# Antibody contacts with the strands and acidic loop of a bacterial RNA-binding protein

The site on this bacterial RNA-binding protein posed a mixed chemical problem. Adjacent phenylalanines sat in a loop beside acidic residues, while the neighbouring strands interspersed leucines with polar and charged side chains. An antibody Fv had to cover the nonpolar surface while accommodating groups that are costly to remove from water.

Target: MCQMNVVLKKNGGQEKIMENVTHLEVTGEGVLVSTFFEDPKLVKSAWVKSIDFLGGTVTLNKKAADNG

Starting Fv: VH: QVQLVQSGAEVKKPGASVKVSCKASGYLVKFAVINWMRQAPGQGLEWMGWIKFHNGETTYADKFQGRVTFTLDTSISTAYMELSRLRSDDTAVYYCARSYPFNPGRPRYWGQGTLVTVSS VL: DVVMTQSPLSLPVTLGQPASISCRSSQSLLSIYGLNVLHWYLQKPGQSPQLLIRLASNRASGVPDRFSGSGSGTDFTLKISRVEAEDVGVYYCMQTLQEPYTFGQGTKLEIK

Predicted structure:
Amino acid sequence: MCQMNVVLKKNGGQEKIMENVTHLEVTGEGVLVSTFFEDPKLVKSAWVKSIDFLGGTVTLNKKAADNG
Amino acid sequence: QVQLVQSGAEVKKPGASVKVSCKASGYLVKFAVINWMRQAPGQGLEWMGWIKFHNGETTYADKFQGRVTFTLDTSISTAYMELSRLRSDDTAVYYCARSYPFNPGRPRYWGQGTLVTVSS
Amino acid sequence: DVVMTQSPLSLPVTLGQPASISCRSSQSLLSIYGLNVLHWYLQKPGQSPQLLIRLASNRASGVPDRFSGSGSGTDFTLKISRVEAEDVGVYYCMQTLQEPYTFGQGTKLEIK
């Protein structure tokens, strides 16, 4: 079973978003992730930076916020 | 918090149609899958099909194919179930229930039910 | 279609005693991911069904630990270790491995 850890790259490190992710979908609002058991989580304004298949990790970046 | 609120009870004659509404709210409603079930008085639950809020895609159980139509009004986050050519054995409580496409299949949050009575 | 068969259909139980409900499917519910796609619901009198157990054995949030699910393939069991008055209602198993999704006939649990 392919299960991935999803992290968000931040200034100075990473934030763990979700472990054991079985579904990831890129949407116009960001990246949607879910497991078999838990409700999905939307990481708003995020995009997929990298996927490490051997390490089992998806790294997300956030789109820069508008300073409006 | 996820919530589903259905339209009120209806009384119909055989041959008519009924349209039940299901207003969905809460986190990630635009990605929800709305399942429709019914339960005749004193009977068990029966799945009728589903509709995806995201794209309007539908599946109908074969038993209801040709008589049931699911639609959406995404501007008010509402799903509709219309059942045509009603018969007395369509008398039931009709439920909408929300699942997610990524946690397949199981309805998690249920509406309060809508009684539809079909009598002459 | 996958036929779901529950037994017993009527289950009178003394308060504080255990209860057990069987659900059998006409086809294996084991998915390619190694999970059994079988769920248990309770419908209390006058209420909508509520999810108790997902994927054969996983208790939904807020469900007391006196409820447990087990089984694999075609045979599944819901157990209540000590029945309380609030457990009265009709219990349904449901498979969502393949469409049409189907329910068992229901098991009515009553306090005798």

All structures and effects described here were computed from predictions of the complex, and none was measured. Numbering is sequential along each chain. Antibody residues carry the prefix VH or VL, and unprefixed residues belong to the target. Each mutant was made from, and compared with, the baseline, meaning the best design up to that point.

## The strand face and loop margin

Mutant 1 combined VH His54Arg + VH Phe102Tyr. The CDR-H2 histidine had no stable partner, whereas the CDR-H3 phenylalanine lay against His23, Glu25, Leu32 and Pro40. The result was a predicted gain, and both substitutions entered the baseline. The arginine formed a salt bridge with Glu25, and the tyrosine hydrogen-bonded to the same residue while still covering His23 and Leu32. VH Leu28 lost contact with Leu32. Supplying polar partners for Glu25 probably helped, although the two contributions could not be separated.

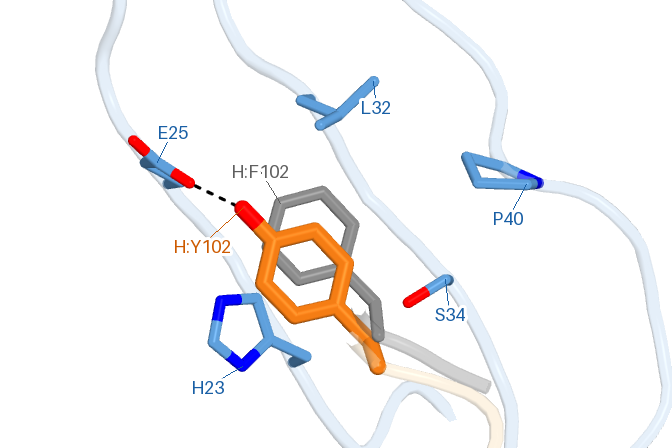
VH Phe102Tyr near His23, Glu25, Leu32 and Pro40, with the old side chain gray, the new one orange and target residues blue. These views use one predicted model apiece and draw its polar contacts as dashes; the description keeps to bonds found in a majority of the models.

In mutant 2, VH Phe31Tyr + VL Leu55Tyr replaced a CDR-H1 ring touching Thr27 and Leu32 and a CDR-L2 leucine touching Phe36 and Phe37. The modelled interaction got stronger, and both were carried forward. VH Tyr31 kept its packing and added hydrogen bonds to Thr27 and Glu29, while VL Tyr55 met both phenylalanines. The added polar bonds, the aromatic packing or both apparently outweighed a lost hydrogen bond between VH Asn103 and the Glu38 backbone.

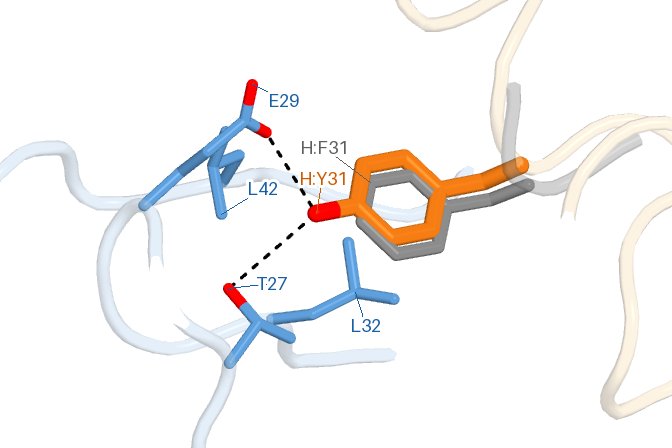
VH Phe31Tyr beside Thr27, Glu29 and Leu32.

Mutant 3, VH Tyr100Trp + VL Tyr55Met, altered a CDR-H3 ring resting on Asp39 and Pro40 and the ring beside Phe36 and Phe37. The modelled interaction was essentially unchanged, and the baseline was retained. Both replacements preserved those contacts, and the tryptophan added a hydrogen bond to Asp39. Either both positions tolerated other bulky residues or opposing effects cancelled.

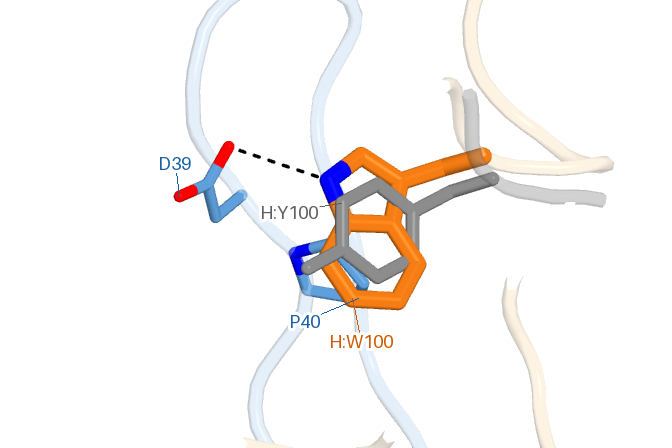
VH Tyr100Trp with Asp39 and Pro40.

## The phenylalanine pair and adjoining strands

Mutant 4 carried VL Arg54Ser + VL Asn58Glu. The framework arginine lay against Phe37, hydrogen-bonded to its backbone and paired with Glu38; the CDR-L2 asparagine also touched Phe37. A predicted loss followed. Serine only grazed Phe37, although glutamate maintained contact with it. Removing a positive charge and adding a negative one probably suited this acidic loop poorly.

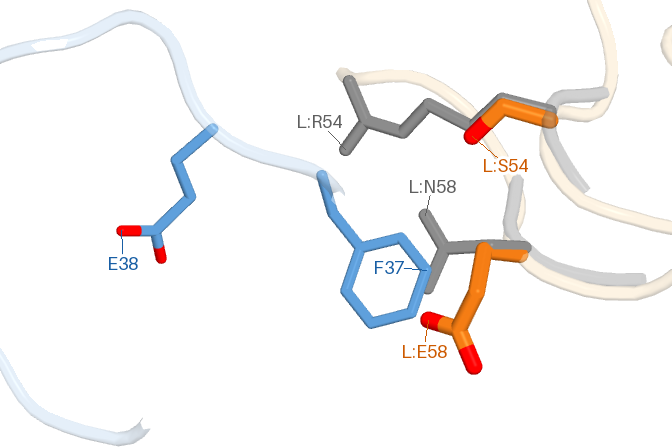
VL Arg54Ser + VL Asn58Glu near Phe37 and Glu38.

In mutant 5, VH Tyr102Thr + VL Tyr33Phe changed the ring contacting His23, Leu32 and Glu25 and a CDR-L1 ring against Phe36. The modelled interaction weakened. Threonine touched His23 and hydrogen-bonded to Ser34 but no longer reached Leu32 or Glu25, whereas VL Phe33 stayed on Phe36. A hydrogen bond from VH Asn103 to the Phe36 backbone and the VL Arg54 salt bridge to Glu38 also disappeared. Reduced coverage of the strands was a plausible cause.

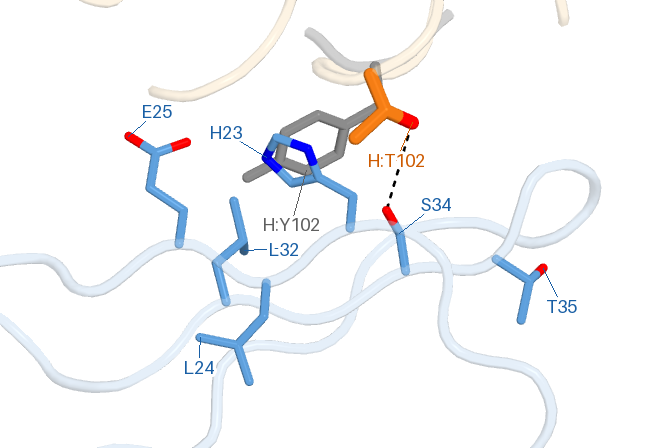
VH Tyr102Thr among His23, Glu25, Leu32 and Ser34.

Mutant 6 introduced VH Leu28Thr + VH Asn103Gln. The CDR-H1 leucine contacted Pro40 and Leu42, and the CDR-H3 asparagine hydrogen-bonded to the Phe36 backbone. This pair gave a predicted loss. Threonine retained only Leu42, and glutamine found no lasting partner. VH Tyr100 exchanged its Asp39 contact for Phe36 and hydrogen bonds to Ser34 and the Thr35 backbone, which seemingly did not compensate for the smaller nonpolar surface and missing asparagine bond.

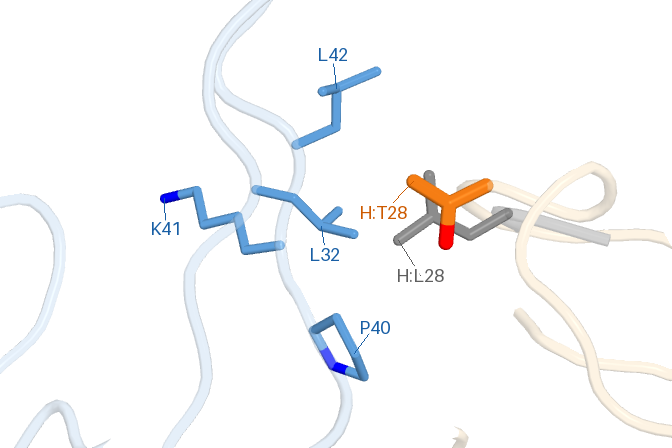
VH Leu28Thr beside Pro40, Lys41 and Leu42.

Mutant 7, VH Tyr102Ile + VL Tyr33Asp, again replaced the tyrosine at His23, Glu25 and Leu32 and the tyrosine at Phe36. The modelled interaction got weaker. Isoleucine contacted His23 and Phe36, aspartate remained against Phe36, and VH Asn103 lost its backbone bond. Like threonine, isoleucine missed Leu32 and Glu25, suggesting that hydrophobicity alone could not replace the ring. A carboxylate beside Phe36 may have added a desolvation cost.

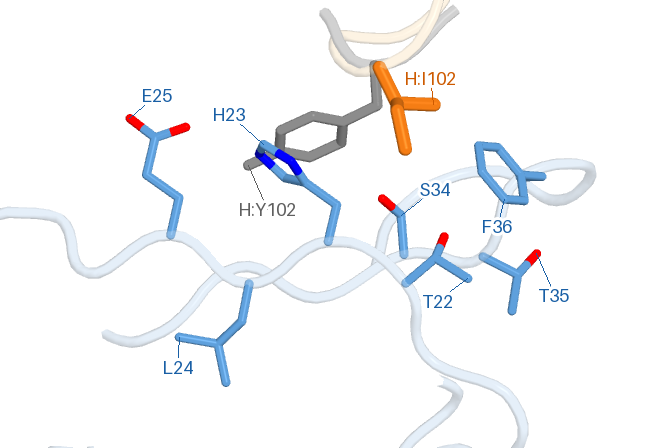
VH Tyr102Ile with His23, Glu25 and Phe36.

## The acidic side chains

In mutant 8, VH Arg54Thr + VH Arg108His replaced the salt-bridge partners of Glu25 and Asp39, in CDR-H2 and CDR-H3 respectively. The outcome was a predicted loss. Threonine made no persistent contact, histidine scarcely reached Asp39, and VL Arg54 lost its pairing with Glu38. These shorter, largely neutral side chains probably left the target's carboxylates less well compensated.

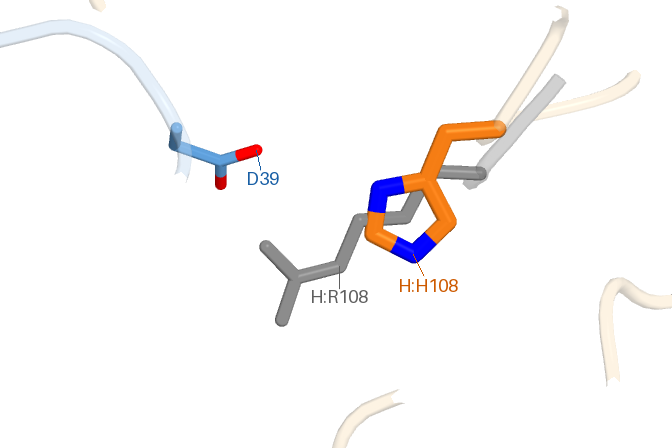
VH Arg108His next to Asp39.

Mutant 9 combined VH Lys30Tyr + VH Arg54Tyr. The CDR-H1 lysine lay along Glu29 in a salt bridge, and the arginine paired with Glu25. Here the modelled interaction became weaker. Neither tyrosine engaged the target consistently, which suggested that a hydroxyl on a rigid ring was a poor substitute for a flexible cation at one or both positions.

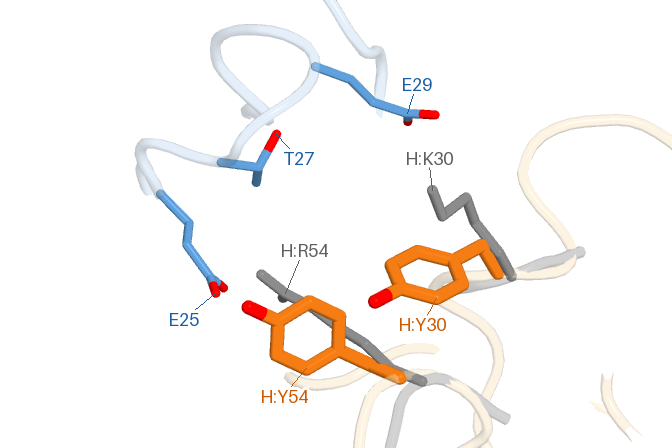
VH Lys30Tyr + VH Arg54Tyr near Glu25, Thr27 and Glu29.

## The segment from Phe36 to Leu42

Mutant 10, VH Arg106Asn + VL Leu35Thr, changed a CDR-H3 arginine that only brushed Phe36 and Phe37 in this baseline and a CDR-L1 leucine seated against Phe36. It produced a predicted loss. Asparagine remained marginally in touch with Phe36, threonine still contacted that ring, and the VL Arg54 bridge to Glu38 was lost. The local contacts changed too little to explain the result, though reduced charge or hydrophobicity may have contributed.

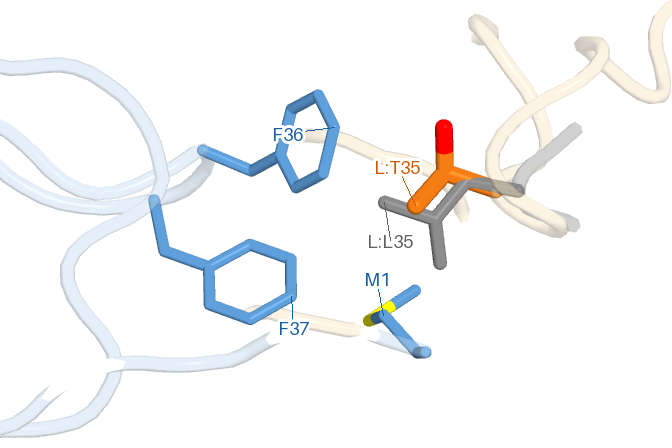
VL Leu35Thr with Met1, Phe36 and Phe37.

Mutant 11 carried VH Tyr27Phe + VL Asn58Leu. The CDR-H1 tyrosine hydrogen-bonded to the Leu42 backbone, and the asparagine bordered Phe37. The predicted loss was large. The Fv could not be placed reliably on the target, so no new contacts could be assigned. Removal of the tyrosine hydroxyl and loss of the small polar amide were both possible causes.

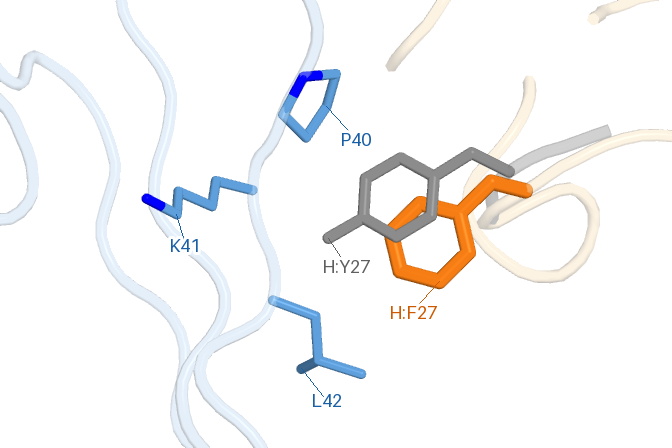
VH Tyr27Phe beside Pro40, Lys41 and Leu42.

In mutant 12, VL Arg54Tyr + VL Asn58Met replaced neighbours of Phe37, of which the arginine also bonded to its backbone and to Glu38. The modelled interaction weakened. Both new residues touched Phe37, and tyrosine preserved the backbone hydrogen bond. However, the Glu38 salt bridge and the VH Asn103 bond to Phe36 were absent, so maintaining contact with Phe37 appeared insufficient.

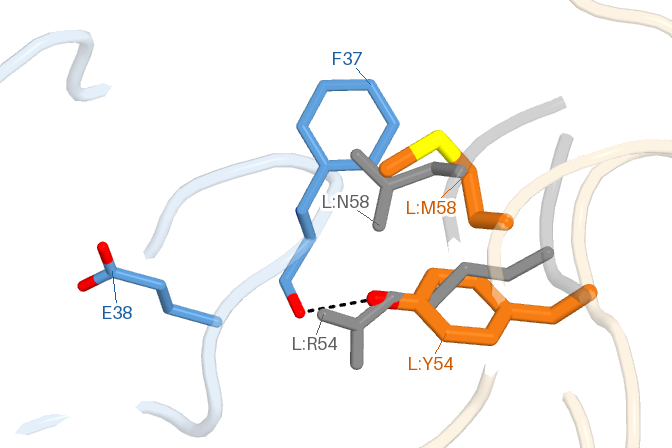
VL Arg54Tyr + VL Asn58Met with Phe37 and Glu38.

Mutant 13, VH Arg54Tyr + VH Asn103Arg, altered the partners of Glu25 and the Phe36 backbone. A predicted loss resulted. Neither replacement held a stable contact. Because net charge was preserved, the placement of a cation seemed to matter more than its mere presence.

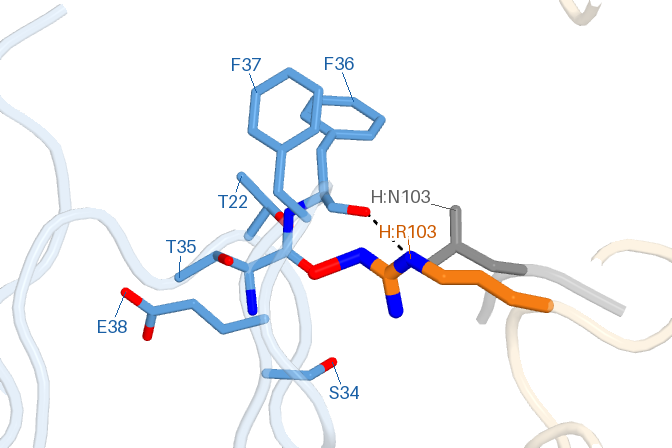
VH Asn103Arg near Thr35, Phe36, Phe37 and Glu38.

Mutant 14 introduced VH Leu28Tyr + VL Asn58Phe, where leucine had touched Pro40 and Leu42 and asparagine had touched Phe37. The modelled interaction got much weaker, and no dependable arrangement of the complex emerged. The larger rings may have crowded the interface, but there were no reliable contacts to test that explanation.

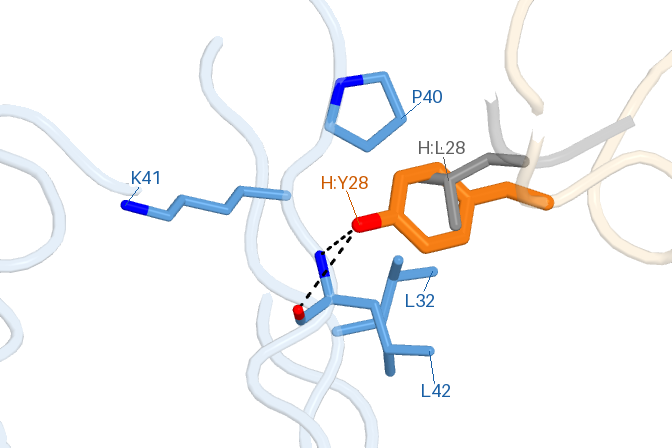
VH Leu28Tyr among Leu32, Pro40 and Leu42.

## CDR-H3 and its surroundings

In mutant 15, VH Leu28Thr + VH Tyr102Trp changed the leucine on Pro40 and Leu42 and the tyrosine on His23, Glu25 and Leu32. A large predicted loss followed, with the binding geometry left uncertain. VH Leu28Thr had accompanied a milder loss in mutant 6, hinting that the bulky indole fitted poorly, although the differing partner substitutions prevented a firm assignment.

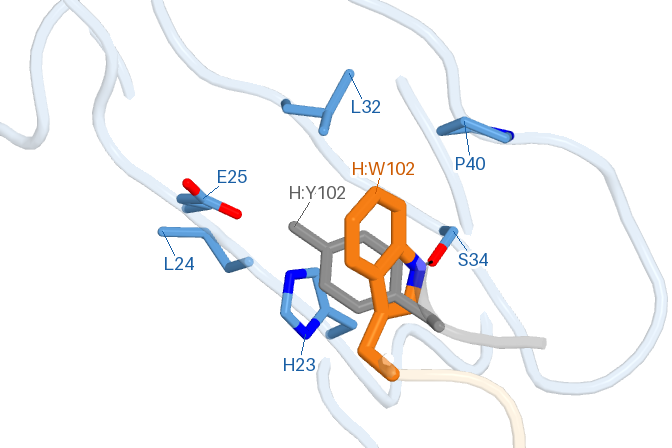
VH Tyr102Trp with His23, Glu25, Leu32 and Pro40.

Mutant 16 combined VH Pro104Phe + VH Arg108Lys within CDR-H3. The proline had no regular target contact, and the arginine paired with Asp39. The modelled interaction got much stronger, and both substitutions joined the baseline. Phenylalanine settled against Phe36, while lysine preserved the salt bridge. VH Tyr27 gained contact with Lys41, VH Tyr102 reached Pro40, and VH Asn103 traded its backbone bond for packing against Phe36. Hydrogen bonds from VH Tyr31 to Thr27 and VH Tyr102 to Glu25 were lost. Fuller burial of Phe36, perhaps aided by releasing the proline's backbone constraint, was a likely reason, but neither substitution was tested alone.

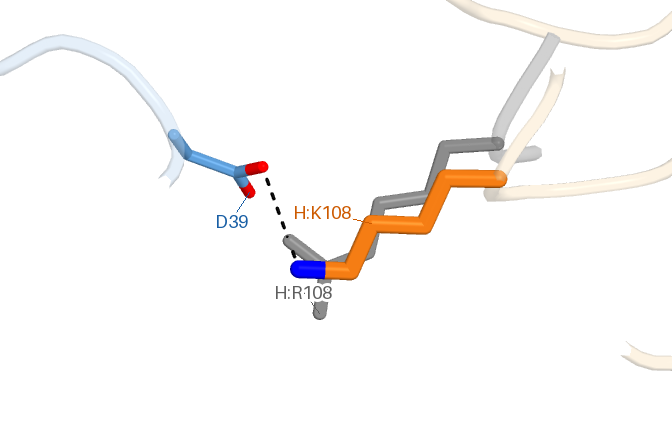
VH Arg108Lys next to Asp39.

Mutant 17 carried VH Tyr102Val + VL Arg54Tyr. The tyrosine now covered His23, Leu32, Ser34 and Pro40, and the arginine held Phe37 through packing and a backbone hydrogen bond. The predicted loss was large. Valine reached only His23 and Ser34, and VL Tyr54 touched Phe37 without the bond. VH Asn103 gave up its Phe36 packing for backbone bonds to Thr35, Phe36 and Glu38, which apparently could not offset the lost coverage and anchoring.

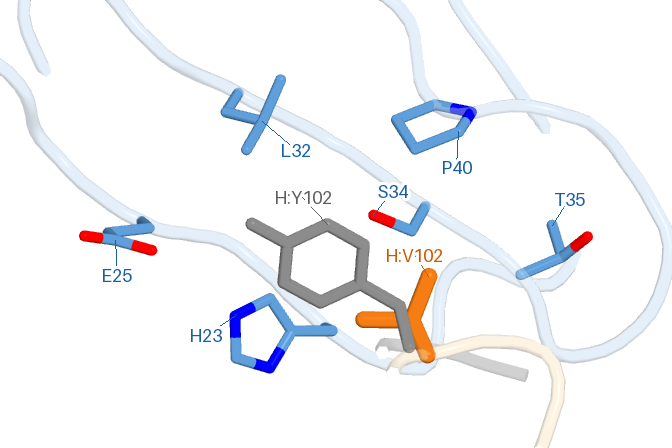
VH Tyr102Val among His23, Leu32, Ser34 and Pro40.

Mutant 18, VH Lys52Asp + VL Arg54Tyr, replaced a CDR-H2 lysine without a consistent partner and the arginine holding Phe37. The modelled interaction became far weaker. Aspartate likewise made no stable contact, and tyrosine again touched Phe37 without bonding to its backbone. VH Tyr109 lost its packing against Asp39, although VH Tyr31 and VH Tyr102 regained their bonds to Thr27 and Glu25, and VL Leu35 reached Phe37. These mixed changes explained the result only partly; charge reversal near an acidic surface may also have mattered.

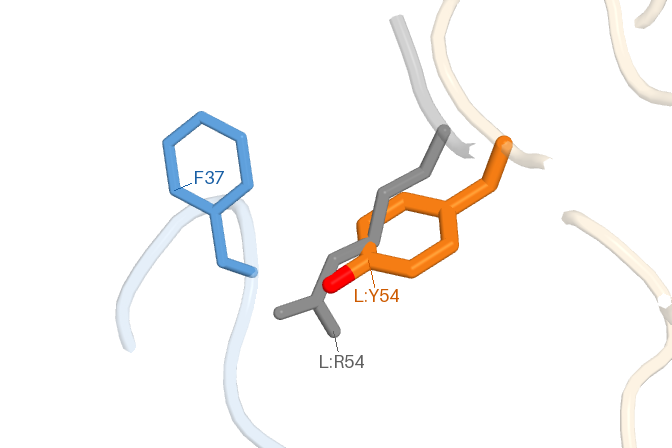
VL Arg54Tyr beside Phe37.

## The whole interface

Mutant 16 ranked highest in the series, with a confidently modelled interface and a large predicted gain over the starting Fv. It carried VH Phe31Tyr + VH His54Arg + VH Phe102Tyr + VH Pro104Phe + VH Arg108Lys + VL Leu55Tyr.

Final Fv: VH: QVQLVQSGAEVKKPGASVKVSCKASGYLVKYAVINWMRQAPGQGLEWMGWIKFRNGETTYADKFQGRVTFTLDTSISTAYMELSRLRSDDTAVYYCARSYPYNFGRPKYWGQGTLVTVSS VL: DVVMTQSPLSLPVTLGQPASISCRSSQSLLSIYGLNVLHWYLQKPGQSPQLLIRYASNRASGVPDRFSGSGSGTDFTLKISRVEAEDVGVYYCMQTLQEPYTFGQGTKLEIK

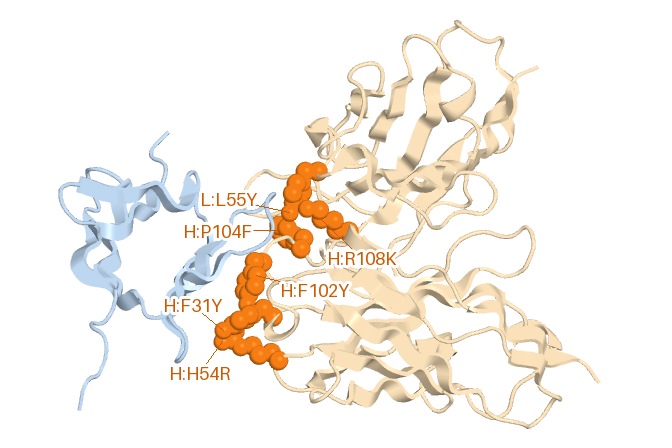
The final complex, with the target pale blue, the Fv pale orange and side chains that differ from the start shown as orange spheres.

Because substitutions came in pairs, preferences at single positions remained inferences. The predictions favored aromatic and nonpolar side chains around Phe36 and Phe37, supplied by VH Phe104, VL Tyr33, VL Leu35 and VL Tyr55. Across the strands they favored tyrosines at VH 31 and VH 102 and leucine at VH 28, with a large ring at VH 100 over Pro40. Flexible cations at VH 30, VH 54 and VH 108 matched Glu29, Glu25 and Asp39, respectively. VH Tyr109 also bonded to Asp39, while VH Tyr27, VH Arg106 and VL Arg54 held the target backbone.

The predictions disfavored designs that removed these cations, added carboxylates, or placed a branched side chain or tryptophan at VH 102. Designs replacing VH Tyr27, VH Leu28 or the compact asparagines at VH 103 and VL 58 also ranked lower. Overall, they favored a binder that enclosed the phenylalanine pair, covered the strands with tyrosine rings and placed positive charges within reach of the surrounding acids.